Client: The target is a DUF6894 family protein from Devosia, possibly a single domain of it: MPRYFFDIKDDKESSVDSTGIELPNMDAAIREARRALAEMVGESLRDRGNGDIAVRIRDGAEGPVLLEVSLSTTMPDGKPKQK

The starting antibody Fv, with each chain numbered sequentially, is: VH: QVQLVESGGGLVQPGGSLRLSCAASGLTISKNIMNWVRQAPGKGLEWVSVIDIDGKINYADSVKGRFTISRHNSKNTLYLEMNSLRPEDTAVYYCARLDVERRYAMDVWGQGTTVTVSS VL: DIQLTQSPSSLSASVGDRVTITCQASQDIYTKLNWYQQKPGKAPKLLIYDASTLQTGVPSRFSASGSGTDFTFTISSLQPEDIATYYCQHFYYILNRGSTFGGGTKVEIK

Consultant: All structures and outcomes here come from computation, with nothing measured experimentally.

Client: What happens with H:E101I + L:L95V? H:Glu101, in CDR-H3, hydrogen-bonds through its backbone to the target's Arg3, while L:Leu95, in CDR-L3, rests against Ala36, Glu39 and Met40. Residues without a prefix are the target's.

Consultant: It ranks lower than the start, which remains the incumbent, our best so far. No reliable binding arrangement emerges. Valine may be too short to reach that helix, but either replacement could be responsible.

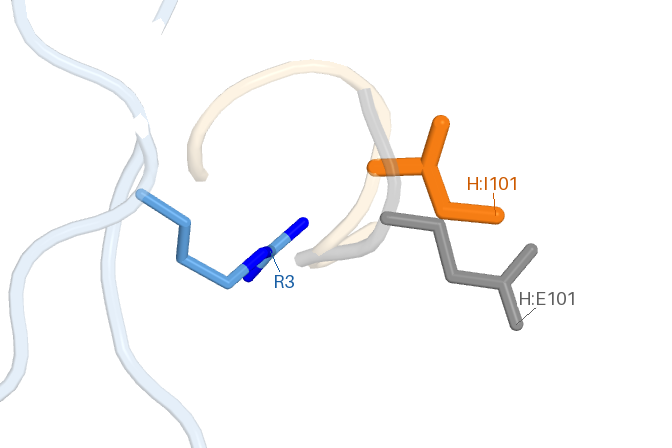
H:E101I near Arg3, overlaid on the earlier pose, with the old side chain gray, the new one orange and target residues blue. These views use one predicted model apiece and draw its polar contacts as dashes; a bond that most other predictions lack is treated as absent in the text.

Client: And H:E101Y alone, at that same backbone contact with Arg3?

Consultant: The ranking is about level, so the incumbent stays. Tyrosine keeps the bond, which suggests that it does not depend on glutamate's side chain.

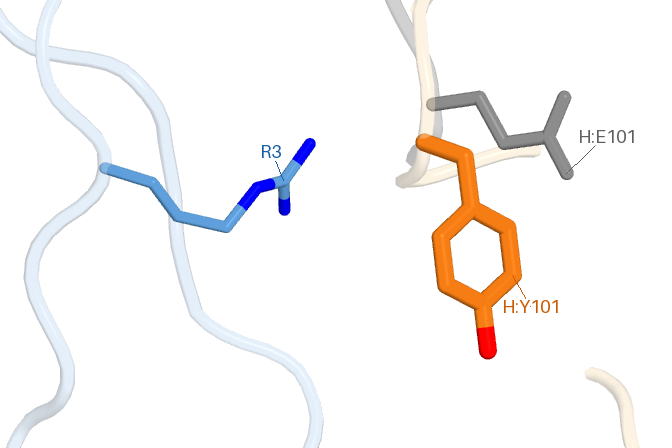
H:E101Y beside Arg3.

Client: How about L:Y30H? In CDR-L1, L:Tyr30 lies against Ala28 and Glu32 and hydrogen-bonds to Arg31.

Consultant: This design ranks lower, and its placement on the target becomes uncertain. Histidine's smaller ring probably cannot both cover the helix and reach Arg31.

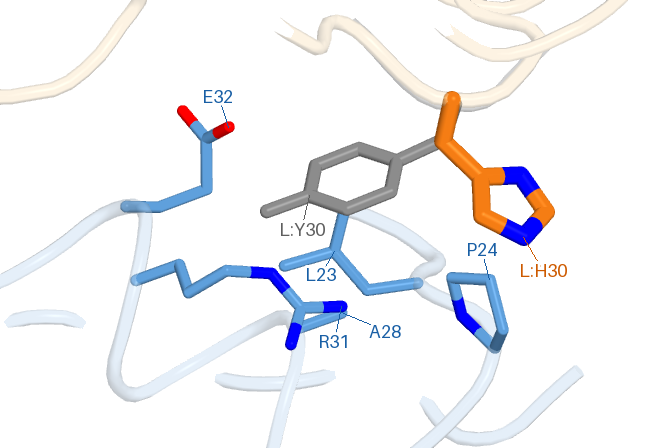
L:Y30H overlaid on the earlier pose, near Ala28, Arg31 and Glu32.

Client: Take L:Y30K + L:Y93W. Besides that helix contact, it alters L:Tyr93 in CDR-L3, which lines the loop at Asp17, Thr19, Gly20 and Ile21, hydrogen-bonding to Asp17 and the Gly20 backbone.

Consultant: The pair ranks lower, without a dependable model of the complex. Lysine may be repelled by Arg31, and tryptophan is bulkier and lacks the hydroxyl, though their effects cannot be separated.

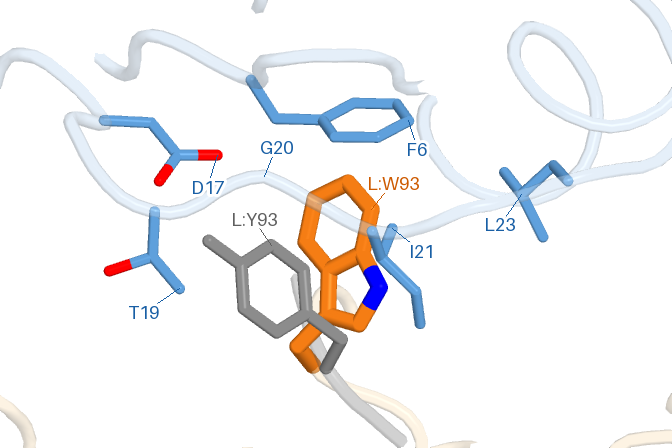
L:Y93W overlaid on the earlier pose, near Asp17, Gly20 and Ile21.

Client: What of H:K56V + L:I29E? H:Lys56, in CDR-H2, hydrogen-bonds to Ser15; L:Ile29, in CDR-L1, has no lasting target contact.

Consultant: It ranks below the incumbent, and the docking is unresolved. Valine cannot make lysine's side-chain bond, and glutamate might unsettle CDR-L1, where position 29 usually points inward. Either could explain it.

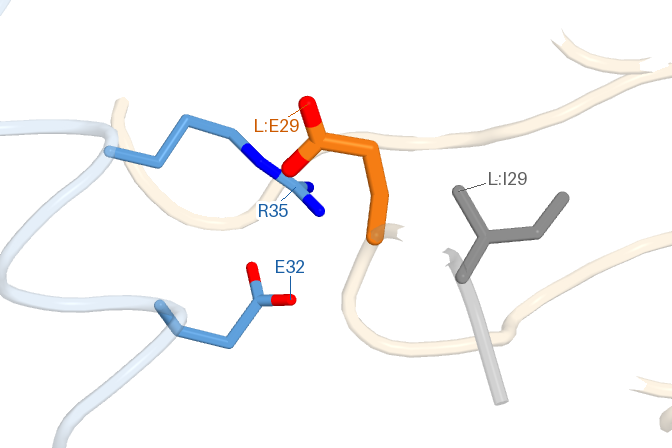
L:I29E overlaid on the earlier pose, near Glu32 and Arg35.

Client: Consider H:I33W. That CDR-H1 isoleucine makes no consistent contact with the target.

Consultant: The design ranks higher and becomes the incumbent. Tryptophan settles against Thr19, so its large ring probably spans a gap that isoleucine leaves open. Elsewhere, L:Tyr30 gains contact with Leu23, L:Arg97 switches its salt bridge from Asp17 to Glu39, and H:Val100 loses a backbone bond to Arg3.

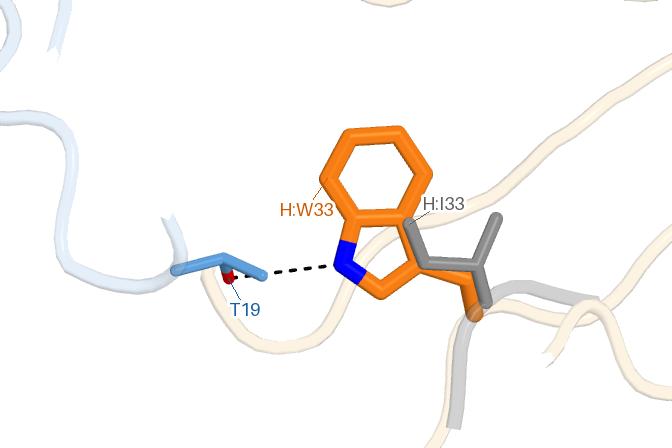
H:I33W beside Thr19.

Client: What about H:R103Y + H:Y104F, in CDR-H3? H:Arg103 has no regular partner, while H:Tyr104 touches Ile21 and hydrogen-bonds to Arg3.

Consultant: Together they rank higher, and both carry forward. H:Tyr103 leans on Glu22 and hydrogen-bonds to it, while H:Phe104 keeps Ile21 but gives up Arg3. L:Tyr92 gains a bond to Glu39, and H:Glu101 loses its backbone bond to Arg3. The ring at H:104 seems to matter more than its hydroxyl, but neither replacement can take sole credit.

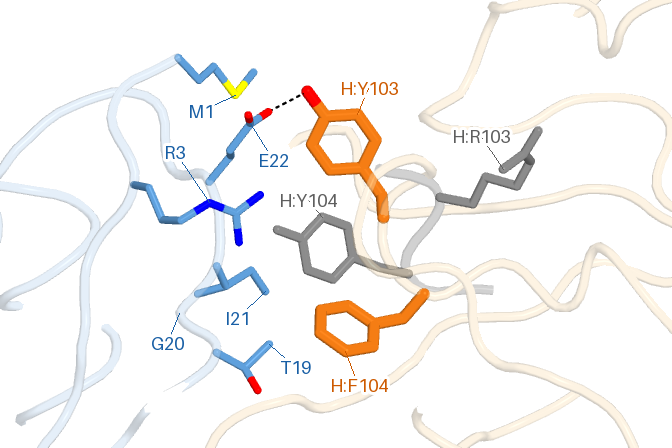
H:R103Y + H:Y104F near Arg3, Ile21 and Glu22.

Client: And H:I57T + H:D99N? Neither old residue, in CDR-H2 and CDR-H3 respectively, steadily touches the target.

Consultant: The ranking hardly moves, and neither is kept. The new residues also make no lasting contact, which probably explains the indifference.

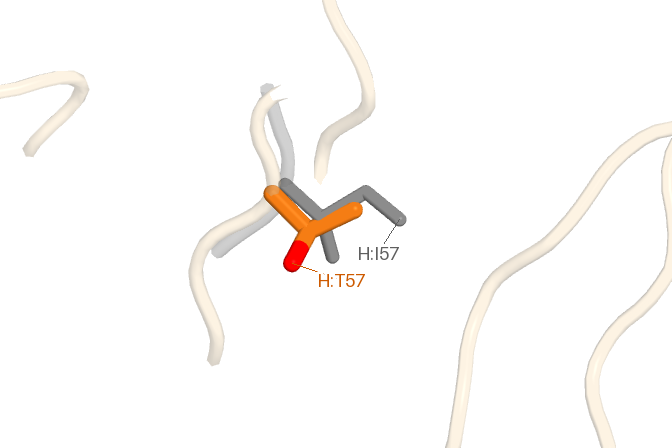
H:I57T, with no target residue close enough to draw.

Client: How does H:V100P + H:Y103S + L:K32L + L:N96L fare? H:Val100 touches Thr19, H:Tyr103 engages Glu22, L:Lys32 hydrogen-bonds to the Glu22 backbone, and L:Asn96 has no stable partner.

Consultant: It ranks higher, so all four enter the incumbent. Proline keeps the Thr19 contact, and L:Leu32 only grazes Ile21, Glu22 and Leu23. H:Ser103 and L:Leu96 make no sustained contact, and L:Tyr93 loses touch with Thr19. These contacts do not explain the gain. Proline may stiffen CDR-H3, but its contribution is not isolated.

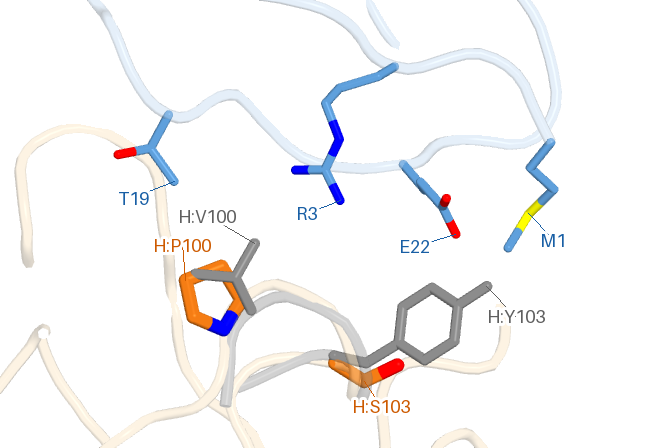
H:V100P + H:Y103S near Arg3, Thr19 and Glu22.

Client: What does L:S99A do? This CDR-L3 serine has no persistent target contact.

Consultant: It ranks alongside the incumbent and is not adopted. Alanine finds no partner either, so the hydroxyl seems dispensable. L:Leu32 sits more firmly against Ile21, without evident benefit.

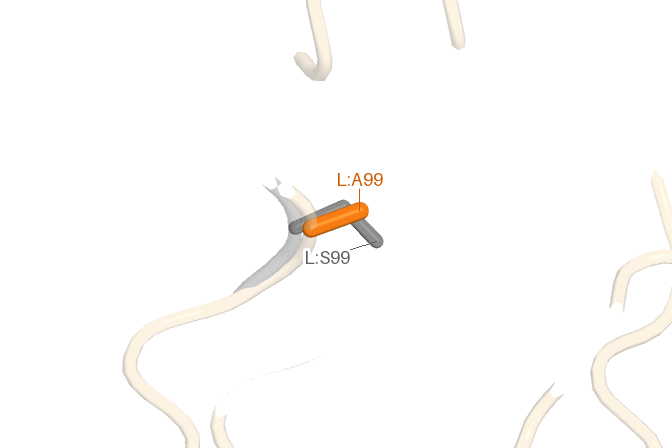
L:S99A, with no target residue within drawing range.

Client: And H:D52N, at a CDR-H2 aspartate with no regular target partner?

Consultant: The rank is essentially unchanged, and the incumbent stands. Asparagine makes no steady contact either, so this charge appears to matter little.

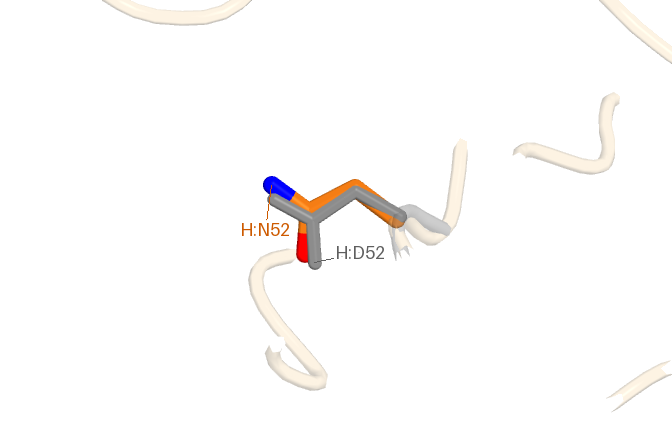
H:D52N, with no target residue near enough to show.

Client: What about H:I57T by itself? The isoleucine still has no lasting contact.

Consultant: It ranks about the same and is left out. Threonine also stays clear of the target, suggesting that this position tolerates polarity without profiting from it.

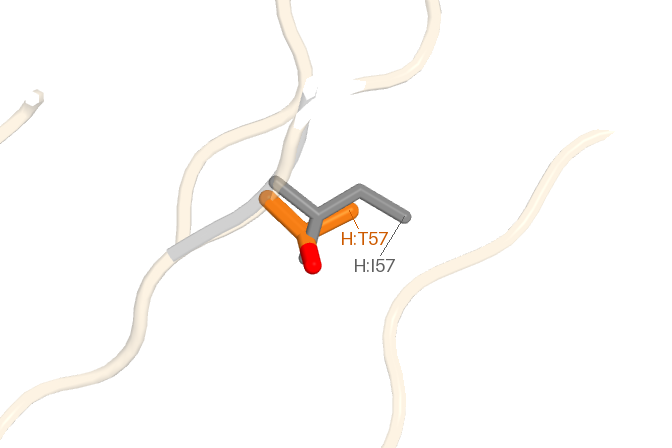
H:I57T alone, with no nearby target residue to draw.

Client: Take L:Y30F + L:Y93R. L:Tyr30 now covers Leu23, Pro24, Ala28 and Glu32, hydrogen-bonding to Arg31 and Glu32. L:Tyr93 lies along Asp17, Gly20 and Ile21, with bonds to Asp17 and the Gly20 backbone.

Consultant: This ranks far lower. Phenylalanine retains the packing but loses both hydrogen bonds. Arginine forms a salt bridge with Asp17 and touches Ile21, but abandons Gly20. The new charge pair apparently cannot compensate for what the tyrosines provide, though which loss costs more is unclear.

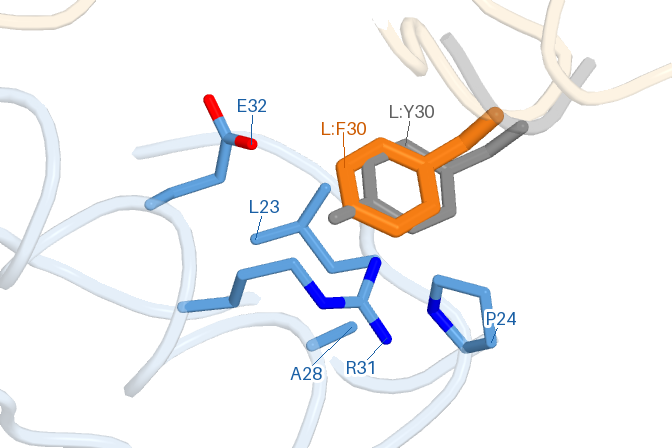
L:Y30F among Leu23, Pro24, Ala28, Arg31 and Glu32.

Client: How about H:F104T + L:L32M? H:Phe104 rests on Ile21, and L:Leu32 brushes Ile21, Glu22 and Leu23.

Consultant: The design ranks well below the incumbent, by a large margin. Both new residues touch Ile21, but two bonds present in the incumbent disappear: H:Trp33's hydrogen bond to Thr19 and H:Glu101's salt bridge with Arg3. Losing the ring may let the heavy-chain loops shift, although methionine could contribute.

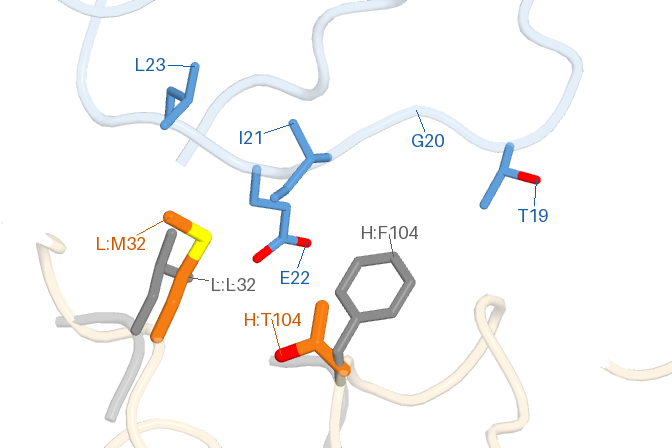
H:F104T + L:L32M near Thr19, Ile21 and Glu22.

Client: And L:Y30I + L:Y92K + L:Y93D + L:L95W? L:Tyr30 holds the helix around Arg31, L:Tyr92 hydrogen-bonds to Glu39, L:Tyr93 holds the Asp17 loop, and L:Leu95 meets Ala36, Glu39 and Met40.

Consultant: It ranks far lower, with no trustworthy arrangement on the target. Three hydrogen-bonding rings vanish at once, aspartate may be repelled by Asp17, and tryptophan may crowd the helix. No single cause can be assigned.

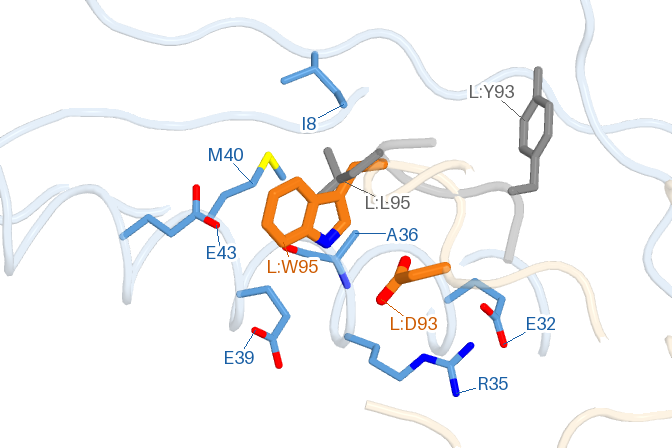
L:Y93D + L:L95W overlaid on the earlier pose, near Ala36, Glu39 and Met40.

Client: Which design is best overall?

Consultant: The one carrying H:I33W + H:V100P + H:R103S + H:Y104F + L:K32L + L:N96L. It ranks far higher than the start, with moderate confidence in its predicted interface: VH: QVQLVESGGGLVQPGGSLRLSCAASGLTISKNWMNWVRQAPGKGLEWVSVIDIDGKINYADSVKGRFTISRHNSKNTLYLEMNSLRPEDTAVYYCARLDPERSFAMDVWGQGTTVTVSS VL: DIQLTQSPSSLSASVGDRVTITCQASQDIYTLLNWYQQKPGKAPKLLIYDASTLQTGVPSRFSASGSGTDFTFTISSLQPEDIATYYCQHFYYILLRGSTFGGGTKVEIK

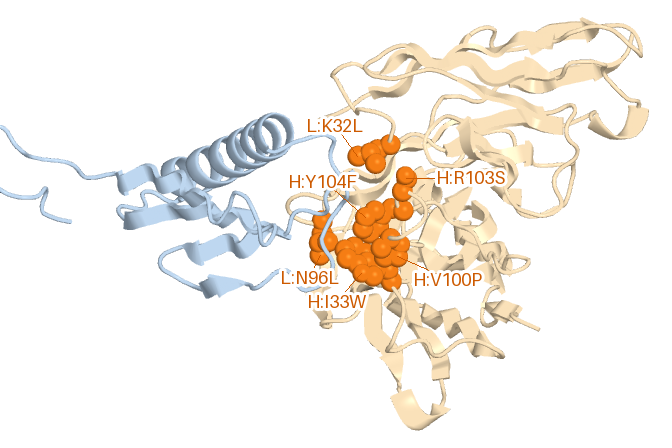
The final complex, target pale blue and binder pale orange, with side chains that differ from the start as orange spheres.

Client: What does this target want from a binder?

Consultant: The predictions favor aromatic rings along the loop from Asp17 to Ile21. Tryptophan at H:33, against Thr19, is the only gain traced to a single replacement. It is joined by phenylalanine at H:104, over Ile21, and tyrosine at L:93, bonded to Asp17 and Gly20.

On the helix, they favor tyrosine at L:30, combining packing with bonds to Arg31 and Glu32, and a medium-sized hydrophobic residue, leucine, at L:95 against Ala36 and Met40. Polar partners complete the modelled interface: L:Tyr92 for Glu39, L:Arg97 for Glu39 and Glu43, H:Lys56 for Ser15, and H:Glu101 for Arg3.

The predictions argue against replacing L:Tyr30 or L:Tyr93, shrinking H:Phe104 or resizing L:Leu95, although most of that evidence comes from combined replacements. Little is expected from modest changes at H:52, H:57, H:99 or L:99, which do not steadily reach the target.